User: The target is an aldehyde-activating protein from Caballeronia: MNRTPIHQGHCACGAVSVSVLAEPKEVNLCHCMTCRRIHGAPFAVYAIFERDAVEVSGDTIAWASSPTGRRHHCAACGSPIYLVFDGVPEIEVPAGIFDEAGLYPPAYEIWCKTAEPWHDARGRPRYPHSRPD

The starting binder is a nanobody: EVQLVESGGGLVQAGGSLRLSCAASGFAVSTSIMGWYRQAPGKQRVVVASITAEGTTLYPDSVKGRFTISRDNAKNTVYLQMNSLKPEDTAVYYCAKIKRGHHGVLVHWGQGTQVTVSS

Folding the sequences together gives this model.
């Protein structure tokens, strides 16, 4: 069934586009060193969707960021586009690629043990590593 | 505490069917990502089915169309229906509660149940 996207985004060069058909299940802010290095930024905000709620168009190159995780980047400009894990029917998309600002405020923060000392969580729940069950 | 108890494994002829069950306690399957993994001797444990709380499923190509994951929320139980079984499906099958972690997945495992498919 082809539904109308509710939000759209793209990589820096425009060659890869993302359309989402639903609101994310969760939005987090991650301070881990992997996110910081991939994005060249002190943290990243990720929106987590059902895998079938996100459509990606254009060529990506993937690399294994962990034994089960693969991070996809625009093949042309290198922009991070999405993260998937083997066997998990979810997809994580950096909030920064969406065309509209303000869509996805994070609800909590993870990997705060490596957060910049000047970062202010503004009352959001903070976890030193991943969020526990 | 999280507990997962698999049952329903056994010996079956190629082309046959089996239904595995996983009784869960310590959490609600209705709010969790659940999966089935298998491990053949000397191989890594690999996913063969998963389902989100919202009902989205994922299967690798090797079992797609033959395996079906489902759950019964009232019984807090997850099932794997395996049809058209092949000798390469021989493995220990594990029920799993899956939580996404940033560096991978965090998985709580059951004890496993043996499935042996004879030619």
């Amino acid at each position: 069934m082809n539904r109308t996207p509710i939000h759209q985004g793209h990589c820096a060069c425009g060659a890869v586009s993302v359309s989402v058909l639903a609101e994310p299940k969760e939005v987090n802010l991650c301070h881990c060193m992997t996110c910081r290095r991939i994005h060249g930024a002190p943290f990243a905000v990720y929106a987590i969707f059902e895998r079938d709620a996100v459509e990606v168009s254009g060529d990506t190159i993937a690399w294994a960021s962990s034994p089960t995780g693969r991070r996809h980047h625009c093949a042309a400009c290198g922009s991070p586009i999405y993260l998937v894990f083997d066997g998990v029917p979810e997809i994580e998309v950096p909030a920064g690629i969406f065309d509209e600002a303000g869509l996805y405020p994070p609800a909590y923060e993870i990997w705060c043990k490596t957060a910049e000392p000047w970062h202010d969580a503004r009352g959001r729940p903070r976890y030193p590593h991943s969020r526990p069950d | 505490e999280v507990q997962l108890v698999e049952s329903g494994g056994g010996l079956v002829q190629a082309g046959g069917s089996l239904r595995l069950s996983c009784a869960a306690s310590g959490f609600a399957v209705s709010t969790s990502i659940m999966g089935w993994y298998r491990q053949a001797p000397g191989k890594q444990r690999v996913v063969v089915a998963s389902i989100t709380a919202e009902g989205t499923t994922l299967y690798p190509d090797s079992v797609k169309g033959r395996f079906t994951i489902s759950r019964d929320n009232a019984k807090n139980t997850v099932y794997l229906q395996m049809n058209s079984l092949k000798p390469e499906d021989t493995a220990v099958y594990y029920c799993a509660k899956i939580k996404r972690g940033h560096h991978g997945v965090l998985v709580h495992w059951g004890q496993g149940t043996q499935v042996t498919v004879s030619s």

How does it sit on the target?

Expert: The structures here, and every verdict on binding, come from computation rather than measurement. Numbering runs sequentially along each chain, not by an antibody scheme.

The binder's CDR2 lies against the target's G87 to P89 loop, with T52 and T56 hydrogen bonding to target E50. In CDR3, R100 forms salt bridges with target E26 and E90, and K97 with target D133. Binder H102 and H103 settle among target C30, C32, C35, I110 and W111.

User: After mutating T to N at position 56 and H to M at position 102, how well does the nanobody bind?

Expert: Far less well, by prediction. Binder T56 hydrogen bonds to target E50, and H102 to target R71, a bond methionine is ill suited to replace. This design has no reliable pose, so neither mutation can be singled out. The starting design stays.

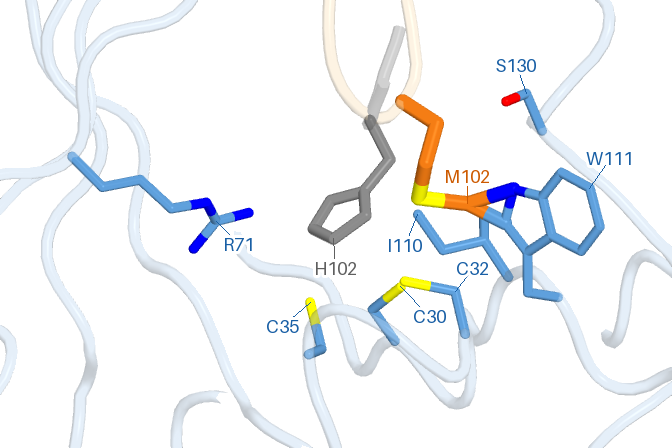
H to M at position 102, with the old side chain gray, the new one orange, and target residues including C30, R71 and I110 blue. Here and below, any dashes link polar atoms that lie close in one sampled model; only those that persist from model to model count as bonds in the text.

User: Is G to P at position 104 a gain or a loss?

Expert: A large predicted loss, so it is dropped. G104 in CDR3 only grazes target S66, T68 and F85. Proline restricts the backbone and may distort the loop, though there is no dependable pose to confirm that.

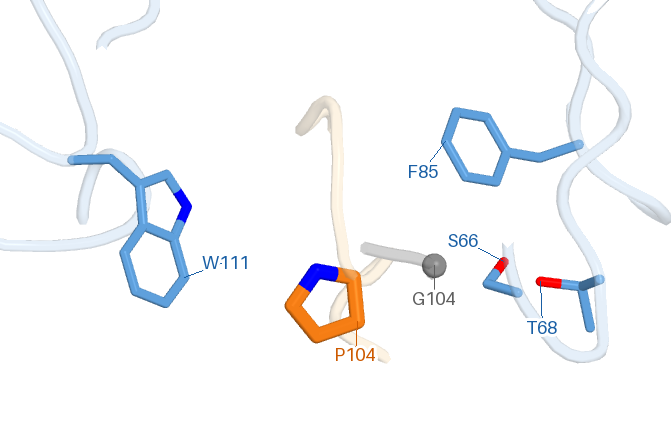
G to P at position 104, beside target S66, T68 and F85.

User: Would L to I at position 58 hold the target more firmly?

Expert: No, less firmly in the model. L58 in CDR2 rests on target G87, V88 and P89, while isoleucine reaches only P89, and binder I33 loses target E90. Branching nearer the backbone seems to cover this loop less well, so leucine stays.

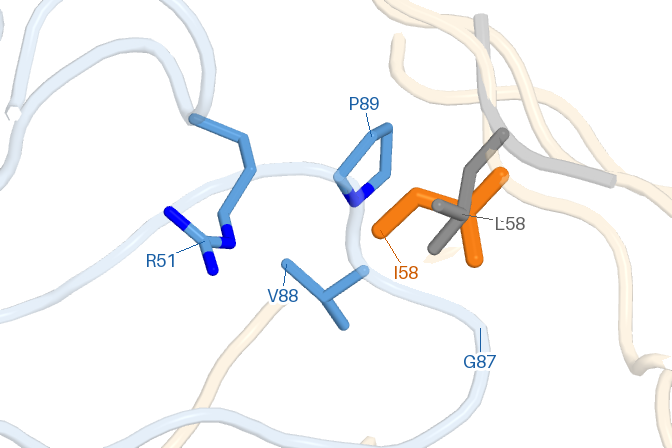
L to I at position 58, beside target G87, V88 and P89.

User: Does V to I at position 105 weaken the interaction?

Expert: No, the predicted interaction is essentially unaffected. The larger CDR3 side chain keeps target F85 and adds T68, while binder K99 slips off target P132. The changes may offset each other, and the mutation is not adopted.

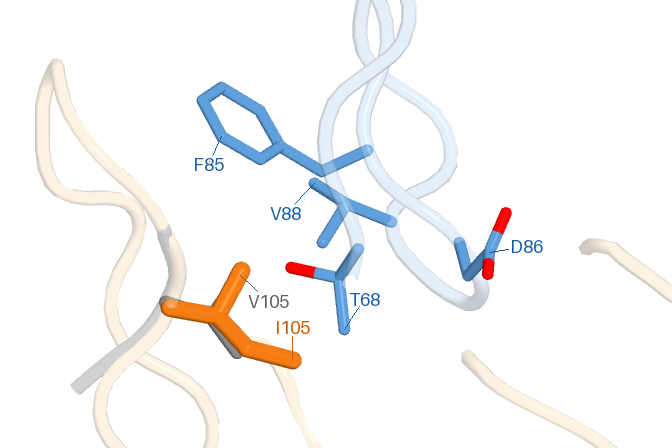
V to I at position 105, near target T68 and F85.

User: How is binding after E to G at position 54 and H to L at position 103?

Expert: Predicted to be about as before, so the starting design stands. Glycine gives up a salt bridge to target K25, but removes a negative charge beside target E50 and bonds to it through the backbone. L103 retains histidine's contacts with target C32, W111 and S66, and adds T34.

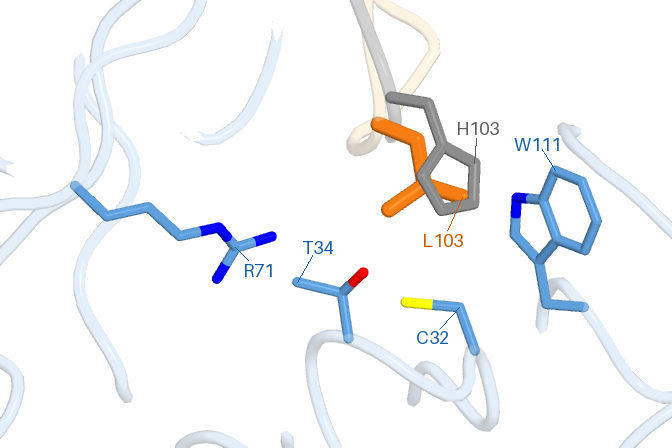
H to L at position 103, among target C32, T34 and W111.

User: Do T to S at position 52 and G to D at position 104 amount to a gain or a loss?

Expert: A predicted gain, making this the best design so far. S52 keeps the hydrogen bond to target E50, without threonine's packing on E50 and P89. Where glycine hardly made contact, D104 lies against target S66 and T68 and hydrogen bonds to T68. A carboxylate suits that hydroxyl-bearing loop, but either mutation could be responsible.

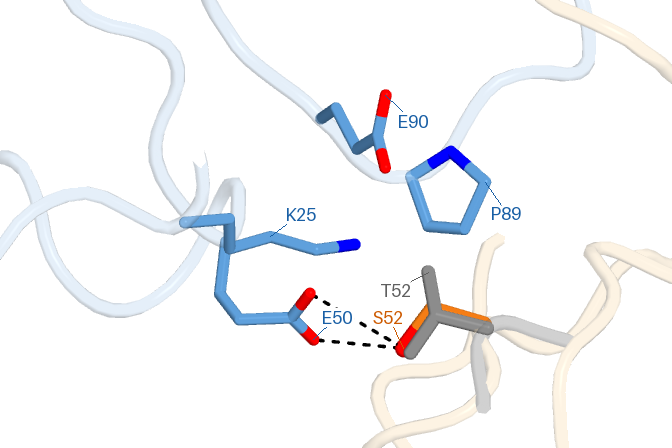
T to S at position 52, near target E50 and P89.

User: Would T to S at position 56 with D to G at position 104 give a firmer hold?

Expert: No, a looser one is expected, and both are discarded. S56 still bonds to target E50 but loses D52 and P89, while G104 gives up the hydrogen bond to target T68. Both smaller residues shed contacts, so both may contribute.

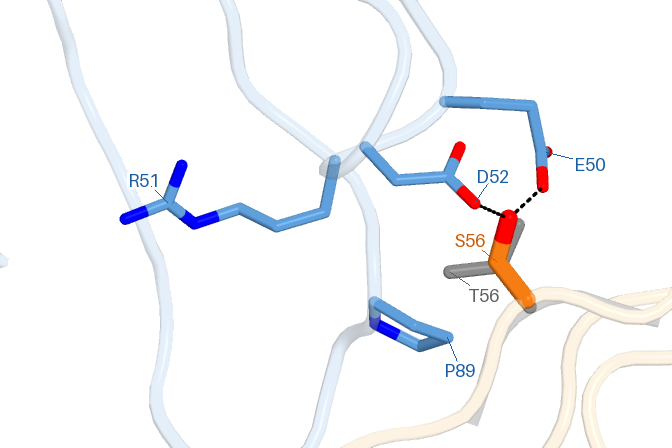
T to S at position 56, beside target E50, D52 and P89.

User: Does T to D at position 57 weaken binding?

Expert: No, computed binding hardly changes. Neither residue at this CDR2 position touches the target consistently, which probably explains the tolerance, although binder L58 loses its contact with target R51. Threonine stays.

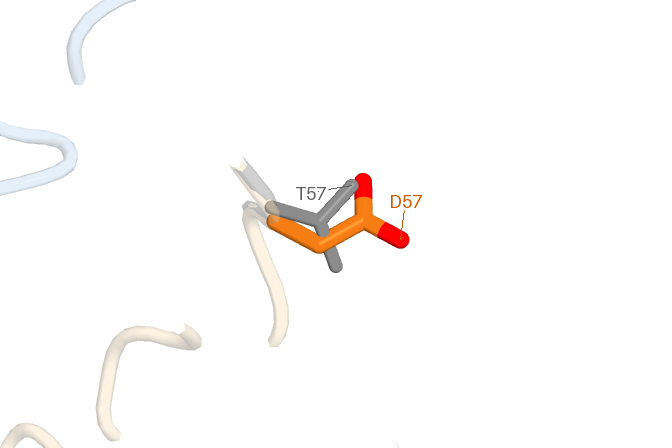
T to D at position 57, with no target residue near enough to draw.

User: How does the binder fare with H to K at position 102 and V to I at position 105?

Expert: It is predicted to bind better, and becomes the best design so far. H102 touches target C30, C32, I110 and W111. Lysine keeps C30 and I110, reaches target Y46 and L83, and forms a salt bridge to E92 and a backbone hydrogen bond to S130, despite the positive R71 nearby. Binder I105 again adds target T68. Since that mutation alone was neutral earlier, lysine is the likelier cause.

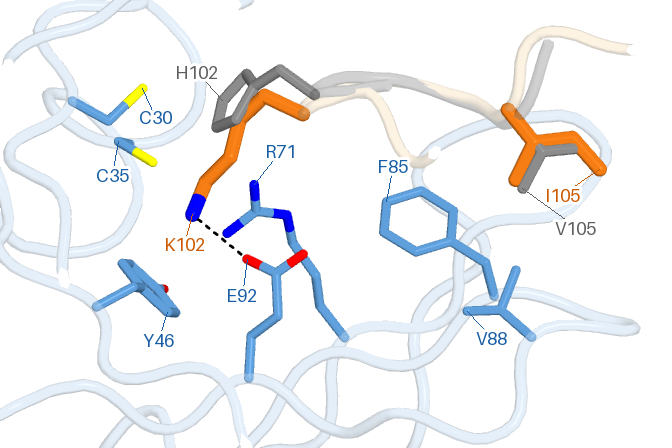
H to K at position 102 and V to I at position 105, with target residues including Y46, F85 and E92.

User: Is S to Q at position 50 with I to L at position 105 a gain or a loss?

Expert: A heavy loss by prediction, so neither is kept. S50 in CDR2 bonds to the backbone of target G87, and I105 rests on target T68 and F85. Glutamine may be too long here, but without a trustworthy pose the cause is unresolved.

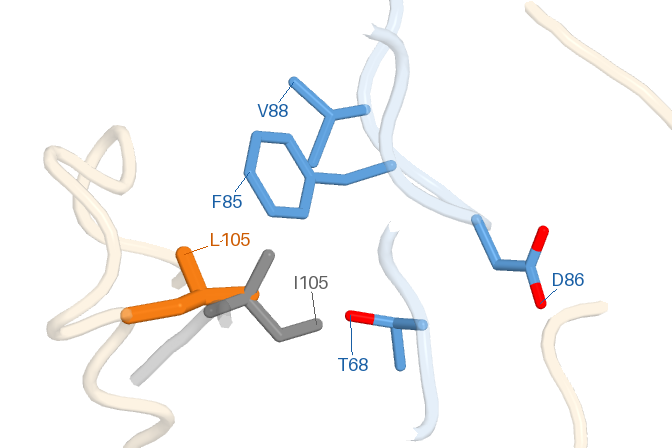
I to L at position 105, overlaid on the earlier design's pose, near target T68 and F85.

User: With R to E at position 100, would the binder hold on more firmly?

Expert: No, far less firmly in the model, so arginine stays. R100 pairs with target E26 and E90 and leans on I48. Glutamate instead ends up against target S66, P67 and T68, plausibly because the acidic patch repels it.

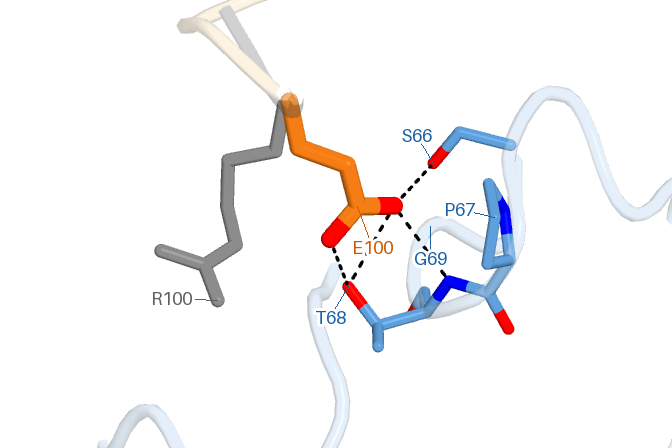
R to E at position 100, with the old binder overlaid on the new pose, near target S66, P67 and T68.

User: Does H to K at position 103 weaken the interaction?

Expert: No, it is predicted to stay much the same, and histidine is retained. Lysine also lies against target C32 and W111 and bonds to S66 through its backbone. That bond needs no particular side chain, which may be why leucine also fit.

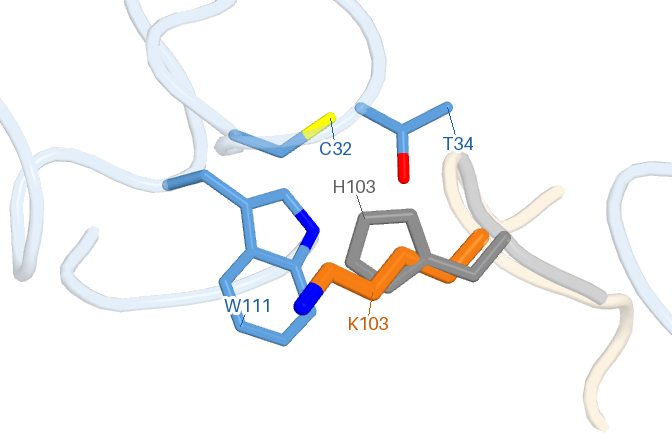
H to K at position 103, beside target C32, T34 and W111.

User: How well does it bind after T to Y at position 56 and K to M at position 102?

Expert: Much less well, the prediction says, and both are dropped. Y56 touches target E50 but loses the hydrogen bond, along with D52 and P89. Uncharged M102 contacts only target C30 and C32, forfeiting the E92 salt bridge. Either loss could matter.

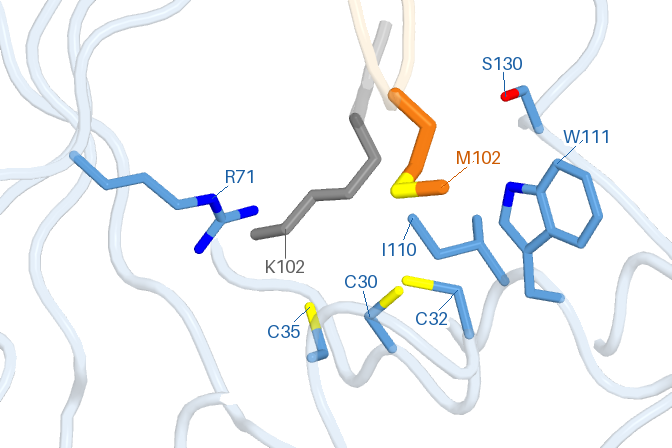
K to M at position 102, among target residues including C30, C32 and I110.

User: Is G to L at position 101 a gain or a loss?

Expert: A computed gain, giving a new best design so far. Glycine merely brushes target F85, E92 and S130, whereas leucine sits against S130. Next door, binder R100 gains target F85 and a salt bridge to E92, and is no longer close to the positive K25. Leucine may help partly by positioning that arginine.

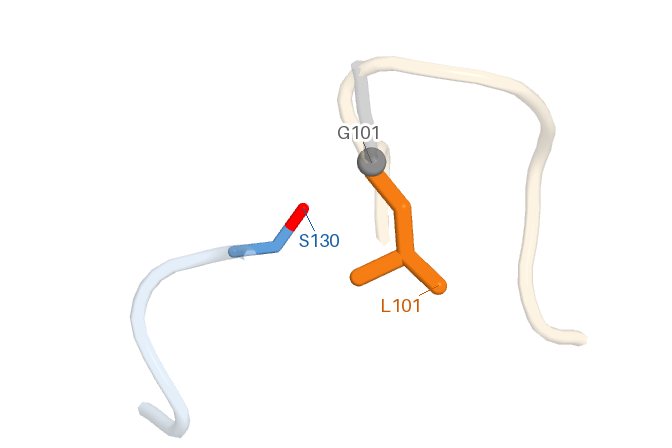
G to L at position 101, beside target S130.

User: Would A to S at position 53 with E to G at position 54 tighten the hold?

Expert: Yes, a firmer hold is predicted, and both join the best design so far. Alanine has no lasting contact, but S53 hydrogen bonds to target K25. G54 again trades the K25 salt bridge and the like charge beside target E50 for a backbone bond to E50. Binder S50 and S52 also regain target P89. The earlier design with G54 was neutral, so serine may compensate at K25, though neither mutation is tested alone.

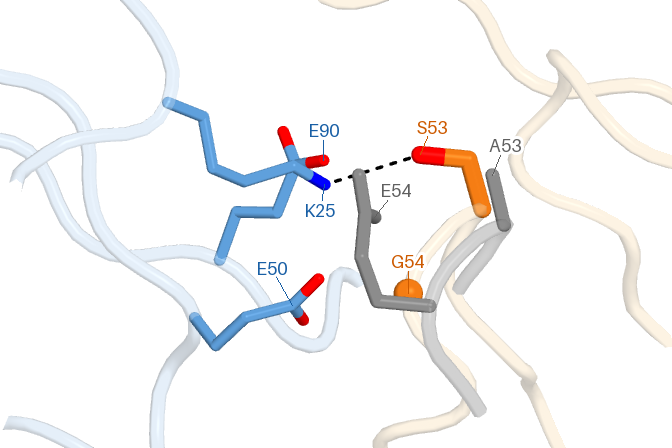
E to G at position 54 and A to S at position 53, near target K25 and E50.

User: Does S to Q at position 52 weaken the interaction?

Expert: Yes, greatly in the model, so serine stays. Q52 loses target E50 and bonds to the backbone of G87 instead. The pose shifts, bringing binder framework residues Y37 and V47 onto target D86. Threonine and serine both fit, so glutamine is probably too long.

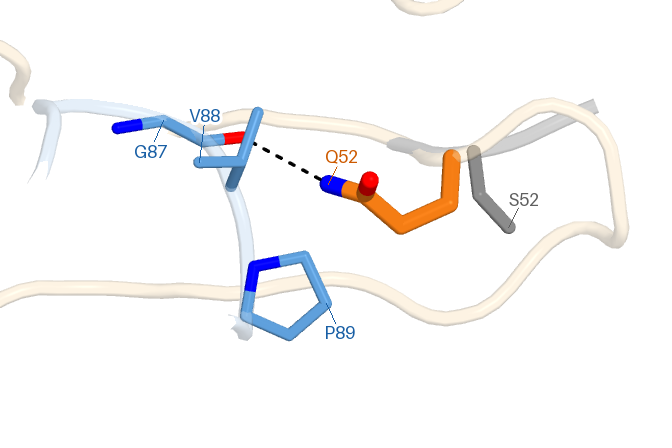
S to Q at position 52, with the old binder overlaid on the new pose, near target G87, V88 and P89.

User: How is binding after S to R at position 50 and L to V at position 101?

Expert: Expected to be far weaker, and neither is kept. S50 sits against target G87 and P89, and L101 against target S130, but no convincing pose emerges for their replacements. As with glutamine, a long residue at 50 may crowd the loop, though both designs carry a second mutation.

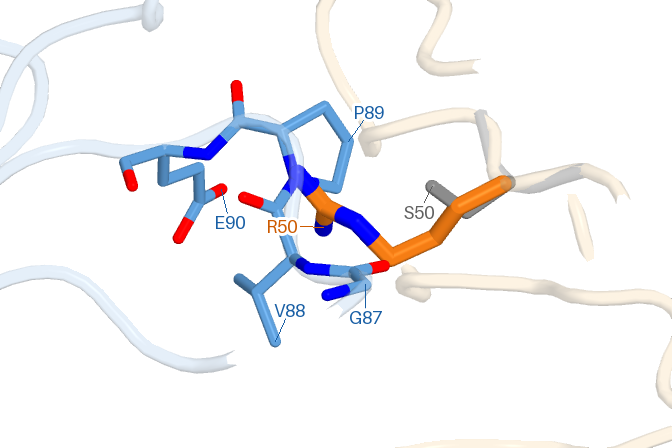
S to R at position 50, overlaid on the earlier design's pose, near target G87, P89 and E90.

User: Which design is best overall?

Expert: The one carrying S52, S53, G54, L101, K102, D104 and I105. Its modelled interface is confident, and it is predicted to bind far better than the start.

Its sequence is: EVQLVESGGGLVQAGGSLRLSCAASGFAVSTSIMGWYRQAPGKQRVVVASISSGGTTLYPDSVKGRFTISRDNAKNTVYLQMNSLKPEDTAVYYCAKIKRLKHDILVHWGQGTQVTVSS

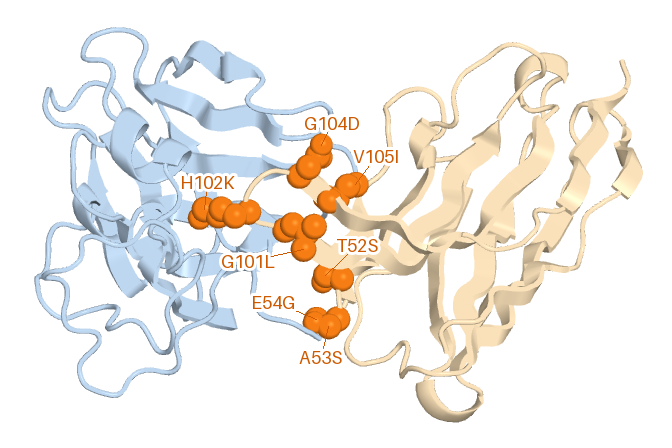
The final complex, with the target pale blue, the binder pale orange, and side chains that differ from the start as orange spheres.

User: What does this target want from a binder?

Expert: The predictions favor long, positive CDR3 side chains: R100 against target E26, E90 and E92, and K102 reaching E92. Around them, they favor leucine at 101 against target S130 and, less certainly, aspartate at 104 bonding to target S66 and T68. Valine or isoleucine at 105 covers target F85, while binder positions 57 and 103 tolerate the changes tried.

In CDR2, they favor small hydroxyl-bearing residues at 50, 52, 53 and 56 to bond with target G87, E50 and K25, glycine at 54 alongside S53, and leucine at 58 across the target's G87 to P89 loop.

They argue against a negative charge at 100, proline at 104, glutamine at 52 and isoleucine at 58. Long side chains at 50, replacements for T56 and methionine at 102 also look unfavorable, though that evidence comes only from paired mutations.